Scientist: A tryptophan in a proline-rich loop marks this site on the target, an antibiotic biosynthesis monooxygenase from Erythrobacteraceae.

The target sequence is: MSEAPGFVAIYRWRIEPKNVAAFRDRWLRETERLKAKGGMGSLLAVADDGTYHAIALWPDRETRRQAFDQSESAEPWPPAERLETTMLTPLDNLWGG

Our first lead, a 94-residue minibinder, is: NELERILKKLLKFLKVLLKVLRKLKKYVRALEAAAKKSSSAYKKVLDEMYEFIEDMIMDVSWYKSNVREELEDLSYGGGGGSNVDYDYDDDDDN

The predicted pose of the binder on its target:
Amino acid sequence: MSEAPGFVAIYRWRIEPKNVAAFRDRWLRETERLKAKGGMGSLLAVADDGTYHAIALWPDRETRRQAFDQSESAEPWPPAERLETTMLTPLDNLWGG
Amino acid sequence: NELERILKKLLKFLKVLLKVLRKLKKYVRALEAAAKKSSSAYKKVLDEMYEFIEDMIMDVSWYKSNVREELEDLSYGGGGGSNVDYDYDDDDDN
Repeated sequence: MSEAPGFVAIYRWRIEPKNVAAFRDRWLRETERLKAKGGMGSLLAVADDGTYHAIALWPDRETRRQAFDQSESAEPWPPAERLETTMLTPLDNLWGG
Repeated sequence: NELERILKKLLKFLKVLLKVLRKLKKYVRALEAAAKKSSSAYKKVLDEMYEFIEDMIMDVSWYKSNVREELEDLSYGGGGGSNVDYDYDDDDDN
């Protein structure tokens, strides 16, 4: 790890099984698009209760805001029920020390 | 049919609403840039406004996707009605 994130966004959805594959593909393309704009990547996971969680890492809040201030992708999202989003400011990164 | 007509109108409204919300987000960013202060309280208010608008943009984005899917299901599973509503356009700066 060359850089520790300074800002983290956690998104959550309930996604019908028939739409999961398309959602995963679209999320991958969005992560790639955002990495080109300063993002540090993301992790997409499923929780024990069946909800989907995406954890997106950024150097800081302003870099994320600048990335979103540009034109967004016109590609539509698959249907999903959006759940609560959480924004975090990391205090300590203990994965590498 | 009447449900299909209502959903088409709703889809158009959601597209317009999304454009308005994106313009509002840009206005909040401009306000933040123009603000002459060192007050952390004021900066926090502007940050909260930005996040509130961003949250609405996300909600409306998925509302639009859900309405589009329902409309496609109702319009005949292969082609939709006479008016195909693709929304791959770039953002409007106006």

Colleague: Every mutation is in the binder. All structures and changes in binding are predicted, not measured.

Scientist: In the binder's first helix, Arg29 forms salt bridges with target Glu62 and Asp69. In its second, Ser65 and Asn66 hydrogen-bond to the target backbone at Trp77 and Ala80. What does Arg29Lys + Ser65Thr + Asn66Asp do to the interaction?

Colleague: It is predicted to loosen it greatly, leaving no reliable binding pose. These polar contacts may need precise geometry, but no single mutation can be blamed.

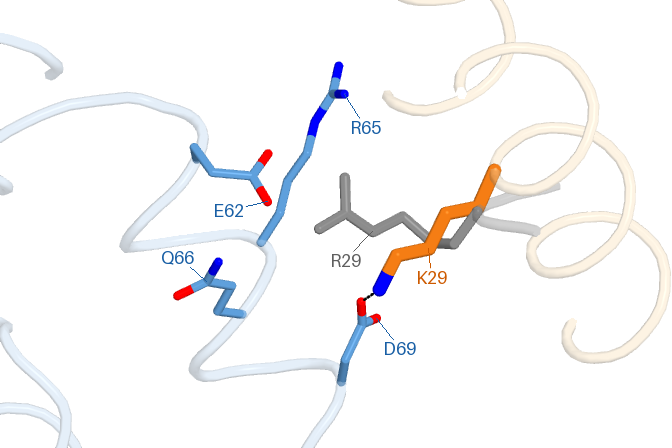
Arg29Lys is shown near target Glu62, Arg65 and Asp69, with the old side chain gray, the new one orange and target residues blue. These views use one predicted model apiece and draw its polar contacts as dashes; some don't hold up in repeat predictions, and the text doesn't count them.

Scientist: Binder Glu51 pairs with target Arg61 and Arg65, Asp59 pairs with target Arg82, and Arg68 grazes target Pro76. Is Glu51Asp + Asp59Thr + Arg68Asn likely to gain or lose affinity?

Colleague: It is expected to lose a great deal. No convincing complex emerges, so the missing charge opposite target Arg82 is only a suspect.

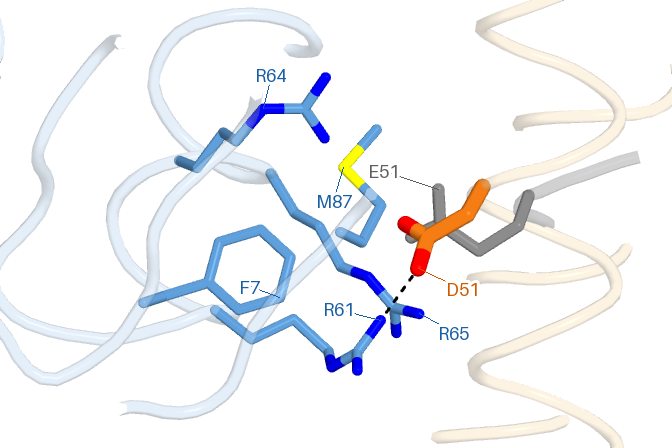
Glu51Asp is shown with target Arg61, Arg64 and Arg65.

Scientist: Glu32Lys + Glu54Asp + Ser65Thr alters a salt bridge to target Arg65, an acid near target Glu72, and the bond to target Trp77. Does it bind less well than the current lead?

Colleague: Yes, far less well in the prediction, with no settled placement. Lysine at 32 could repel the arginine that glutamate attracts.

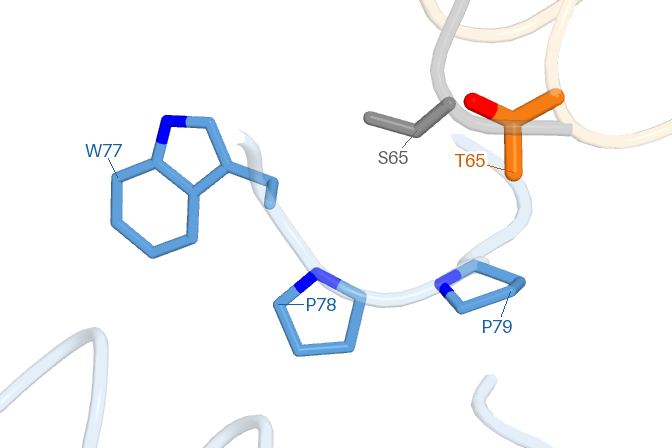
Ser65Thr is shown beside target Trp77, Pro78 and Pro79.

Scientist: Binder Tyr50 rests against target Arg65. What does Arg29Lys + Tyr50Phe do, given that it also alters the bridges to target Glu62 and Asp69?

Colleague: It sharply loosens the modelled interaction. Both changes are conservative, and without a trustworthy pose the contacts offer no explanation.

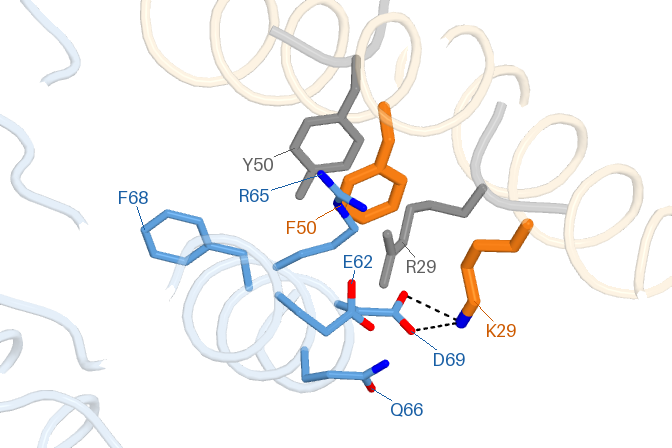
Arg29Lys + Tyr50Phe is shown with target Glu62, Arg65, Phe68 and Asp69.

Scientist: Tyr88, in the binder's tail, lies against target Ala74, Glu75 and Pro76. Would Tyr50Phe + Ser65Leu + Tyr88Leu, which also changes the partners of target Arg65 and Trp77, gain or lose affinity?

Colleague: A large loss is predicted, and the binder's position is uncertain. Leucine cannot make serine's side-chain hydrogen bond, which may contribute.

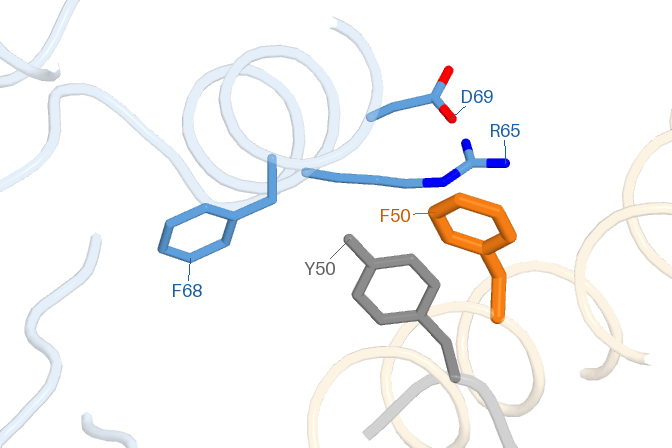
Tyr50Phe is shown near target Arg65, Phe68 and Asp69.

Scientist: Binder Arg22 pairs with target Glu72, as Arg29 does with target Glu62 and Asp69. Does Arg22Leu + Arg29Leu bind less well than the current lead?

Colleague: Yes, computed binding is much weaker, with no dependable pose. Removing both charges from an acidic patch is a plausible cause.

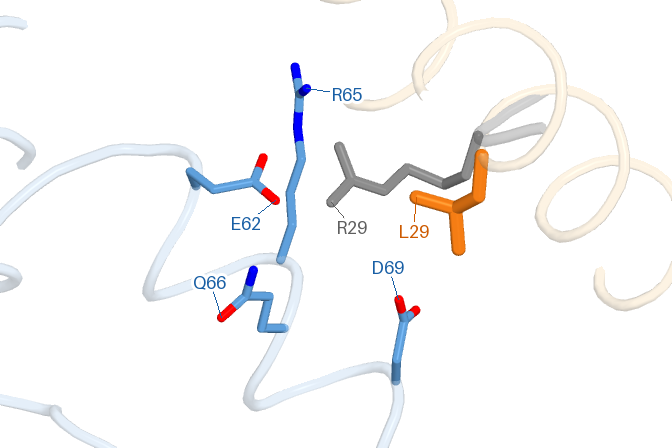
Arg29Leu is shown with target Glu62, Arg65 and Asp69.

Scientist: What does Arg29Leu + Asp59Ser do? The old residues bridge to target Glu62, Asp69 and Arg82.

Colleague: It loosens the predicted interaction severely. No clear arrangement appears, perhaps because both helices give up salt bridges at once.

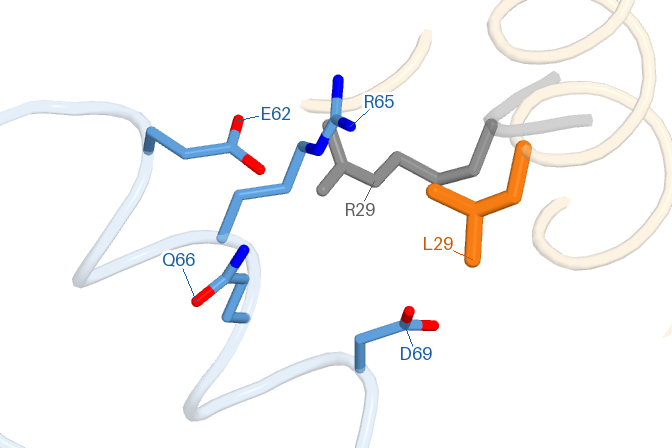
Arg29Leu is shown beside target Glu62, Gln66 and Asp69.

Scientist: Binder Trp62 nestles among target Trp13, Phe23, Trp77 and Ala80, and bonds to the backbone of target Pro78. Binder Lys26 has no steady partner, while Arg29 has its two acids. Is Lys26Arg + Arg29His + Trp62Tyr likely to gain or lose affinity?

Colleague: It is expected to lose heavily, so the starting design remains the current lead. The pose is unresolved, though tyrosine's hydroxyl may suit that nonpolar pocket poorly.

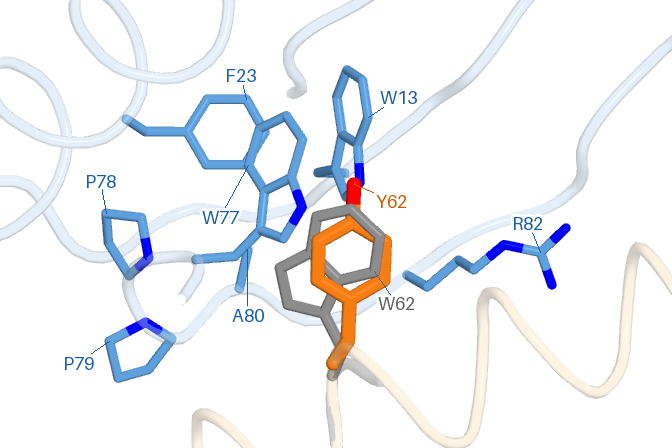
Trp62Tyr is shown among target Trp13, Phe23, Trp77 and Ala80.

Scientist: Glu48Asp + Glu51Asp + Trp62Phe shortens an unengaged acid and the acid facing target Arg61 and Arg65, and changes that pocket residue. Does it bind less well?

Colleague: No, it is predicted to bind better and becomes the current lead. Phe62 gives up the hydrogen bond but keeps the pocket contacts and adds target Arg82. Asp51 retains both bridges. Binder Glu54 gains a bridge to target Arg64, and Asp55 a backbone hydrogen bond to target Arg82, while Met58 leaves target Tyr11. A smaller ring may let the helix settle better, but the three mutations share the result.

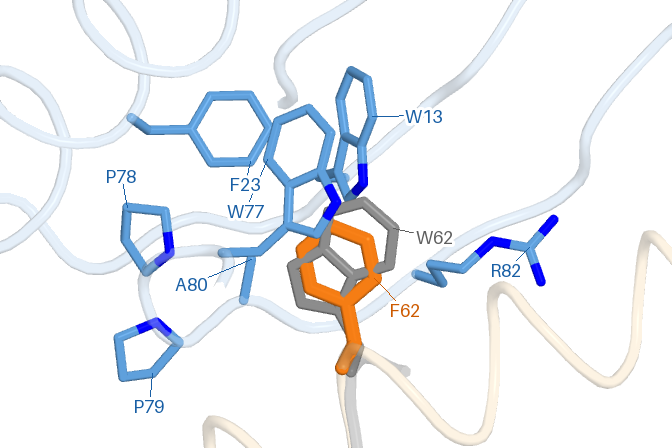
Trp62Phe is shown among target Trp13, Phe23, Trp77 and Arg82.

Scientist: What does Arg22Phe + Phe62Trp + Asp89Ala do? It replaces the partner of target Glu72, the pocket phenylalanine, and a tail residue brushing target Ala74.

Colleague: Nothing notable; the predicted interaction holds, and the current lead stays. Phe22 and Ala89 make no lasting contact, while Trp62 regains its bond to target Pro78. Other new hydrogen bonds, to target Phe68 and Asn19, may help offset the lost salt bridge.

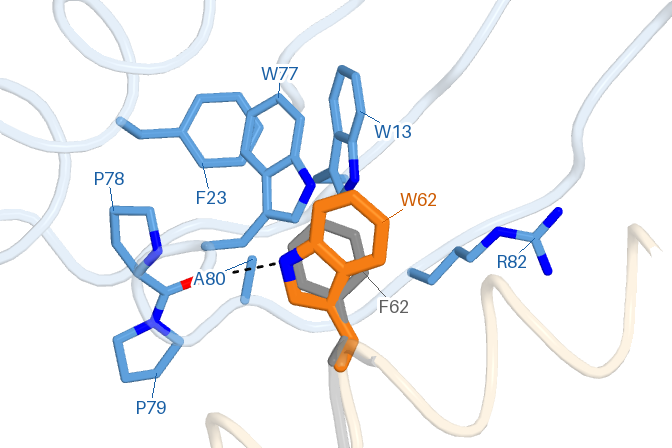
Phe62Trp is shown with target Trp13, Phe23, Trp77 and Pro78.

Scientist: Binder Arg29 still bridges its acids, close to the positive target Arg65. Binder Tyr50 touches that arginine and hydrogen-bonds to target Asp69. Would Arg29Ser + Tyr50Phe gain or lose affinity?

Colleague: A gain is predicted, making this the current lead. Ser29 hydrogen-bonds to target Arg65 and Asp69, and Phe50 lies against both, plus target Phe68. Binder Asp48 picks up target Arg61, though binder Asp47 and Asp51 lose their bridges to target Arg65. Less charge repulsion and broader packing could explain it. Tyr50Phe also appears in two poor variants, so context seems to matter.

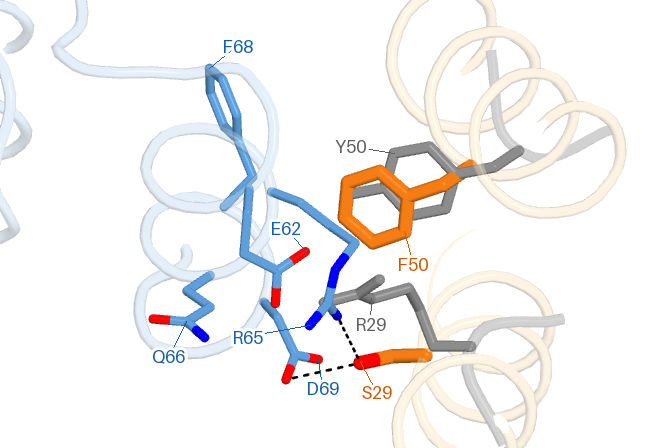
Arg29Ser + Tyr50Phe is shown with target Arg65, Phe68 and Asp69.

Scientist: Arg22Glu + Phe62Tyr + Tyr88His changes the residues touching target Glu72, the pocket and target Pro76. Does it bind less well than the current lead?

Colleague: Yes, far less well by prediction, with no credible pose. An acid facing an acid could be responsible, as could a hydroxyl in the pocket.

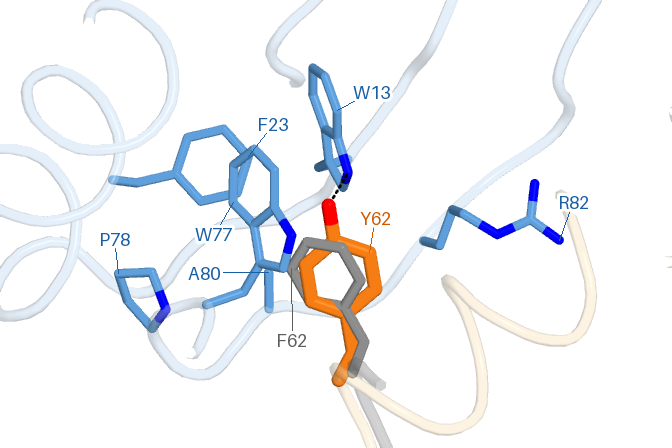
Phe62Tyr is shown among target Trp13, Phe23 and Trp77.

Scientist: Glu2 and Lys9, early in the binder's first helix, have no stable target contacts. What does Glu2Leu + Lys9Ala do?

Colleague: The modelled interaction is about the same, so neither is kept. Binder Asp59 now leans on target Arg82, and binder Asp93 nears target Glu72, but the new residues remain unengaged, which probably explains the result.

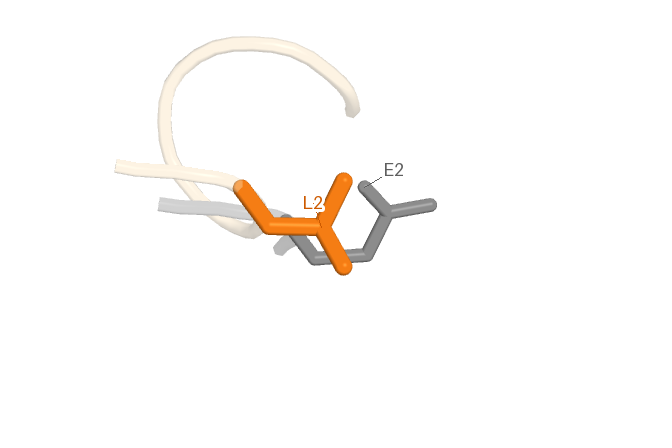
Glu2Leu is shown with no target residue close enough to draw.

Scientist: Binder Asp47 has a backbone hydrogen bond with target Arg61, Phe62 fills the pocket, and Tyr88 touches target Pro76. Is Asp47Asn + Phe62Leu + Tyr88Phe likely to gain or lose affinity?

Colleague: It is expected to lose a lot, and the binder cannot be placed with confidence. Leucine may be a poor substitute for a flat ring among aromatic neighbours, although it isn't tested alone.

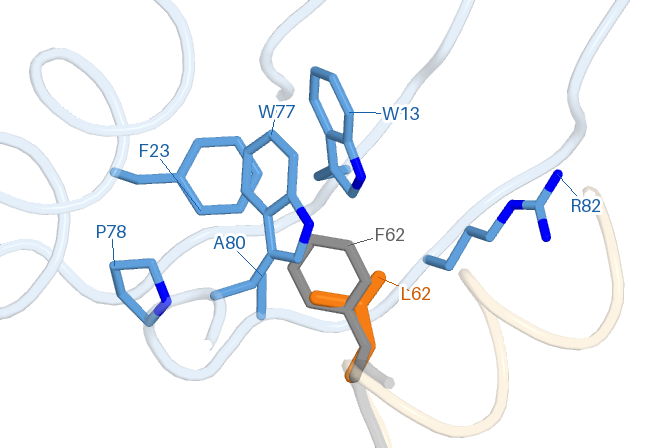
Phe62Leu is shown among target Trp13, Phe23 and Trp77.

Scientist: On the binder's second helix, Glu54 rests on target Phe68, Ser61 skims target Trp77, and Lys64 has no regular partner. Does Glu54Gln + Ser61Lys + Lys64Ile bind less well?

Colleague: No, computed binding improves, and it becomes the current lead. Lys61 forms a salt bridge with target Glu72, which binder Lys25 releases, and bonds to the backbone of target Ser73. Gln54 keeps its packing, Ile64 stays unengaged, and binder Asp55 gains a hydrogen bond to target Thr85. Lysine's reach and one fewer acid nearby may both suit that loop.

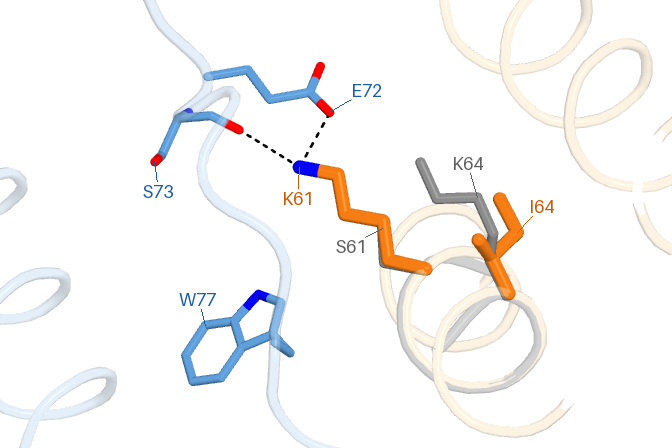
Ser61Lys + Lys64Ile is shown with target Glu72, Ser73 and Trp77.

Scientist: Binder Ser29 now hydrogen-bonds to target Asp69, and Asp48 pairs with target Arg61. What does Ser29Ile + Asp48Glu do?

Colleague: It loosens the predicted interaction and is dropped. Ile29 touches target Asp69 without a hydrogen bond, binder Lys26 loses its bonds to that acid, and Glu48 hardly reaches target Arg61. Those lost polar contacts are the likely cost.

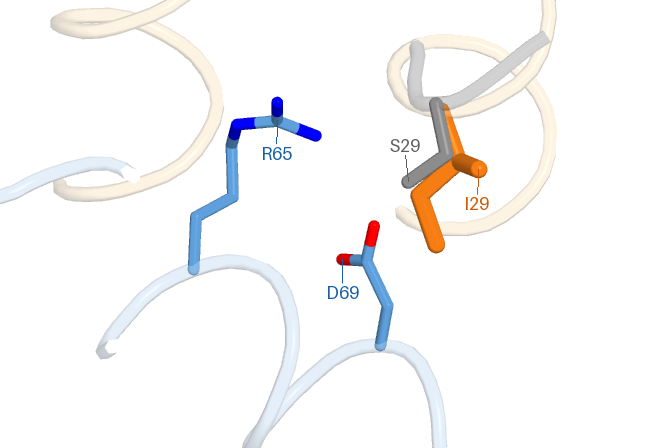
Ser29Ile is shown beside target Arg65 and Asp69.

Scientist: Binder Leu17 and Lys19 lack steady contacts, while Glu32 packs against target Arg65 and pairs with its charge. Would Leu17Ile + Lys19Arg + Glu32Gln gain or lose affinity?

Colleague: Likely neither; predicted affinity holds, and the current lead stays. Ile17 and Arg19 find no partners, and Gln32 keeps the packing without the salt bridge, suggesting that bridge is dispensable here.

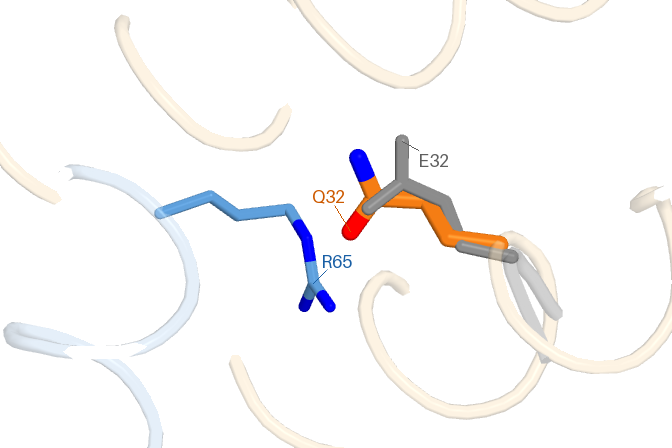
Glu32Gln is shown beside target Arg65.

Scientist: Which design is best overall?

Colleague: The one carrying Arg29Ser + Glu48Asp + Tyr50Phe + Glu51Asp + Glu54Gln + Ser61Lys + Trp62Phe + Lys64Ile. It is predicted to bind far better than the start, with a confidently modelled interface.

Its sequence is: NELERILKKLLKFLKVLLKVLRKLKKYVSALEAAAKKSSSAYKKVLDDMFDFIQDMIMDVKFYISNVREELEDLSYGGGGGSNVDYDYDDDDDN

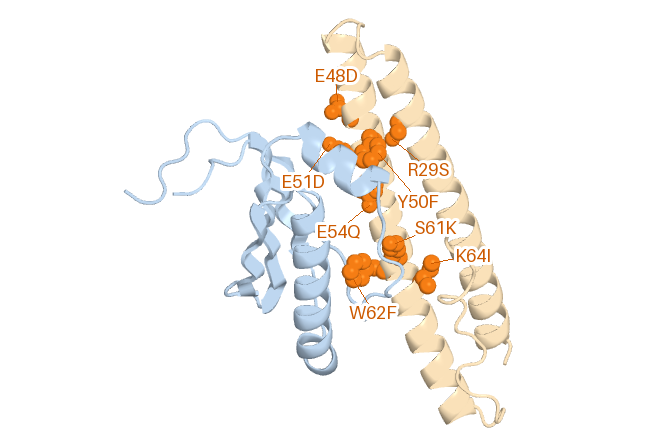
The whole complex is shown with the target pale blue, the binder pale orange and side chains that differ from the start as orange spheres.

Scientist: So what does this target want from a binder?

Colleague: The predictions favor phenylalanine at binder position 62, against target Trp13, Phe23, Trp77 and Ala80, with tryptophan also workable. They favor another phenylalanine at 50, against target Phe68, together with a small hydrogen-bonding residue at 29 facing target Asp69.

Around those, they favor matched charges: binder aspartates at 48 and 51 for target Arg61 and Arg64, aspartates at 55 and 59 for target Arg82, and basic residues at 22, 26 and 61 for target Asp69 and Glu72. Binder Ser65 and Asn66 hold the backbone of the proline-rich loop.

Variants fare worse in the predictions when they put tyrosine or leucine at binder position 62, put leucine or isoleucine at 29, reverse the charge at 22 or 32, or replace binder Asp59 or Ser65. Each of those changes comes with others, so these are cautions drawn from combinations.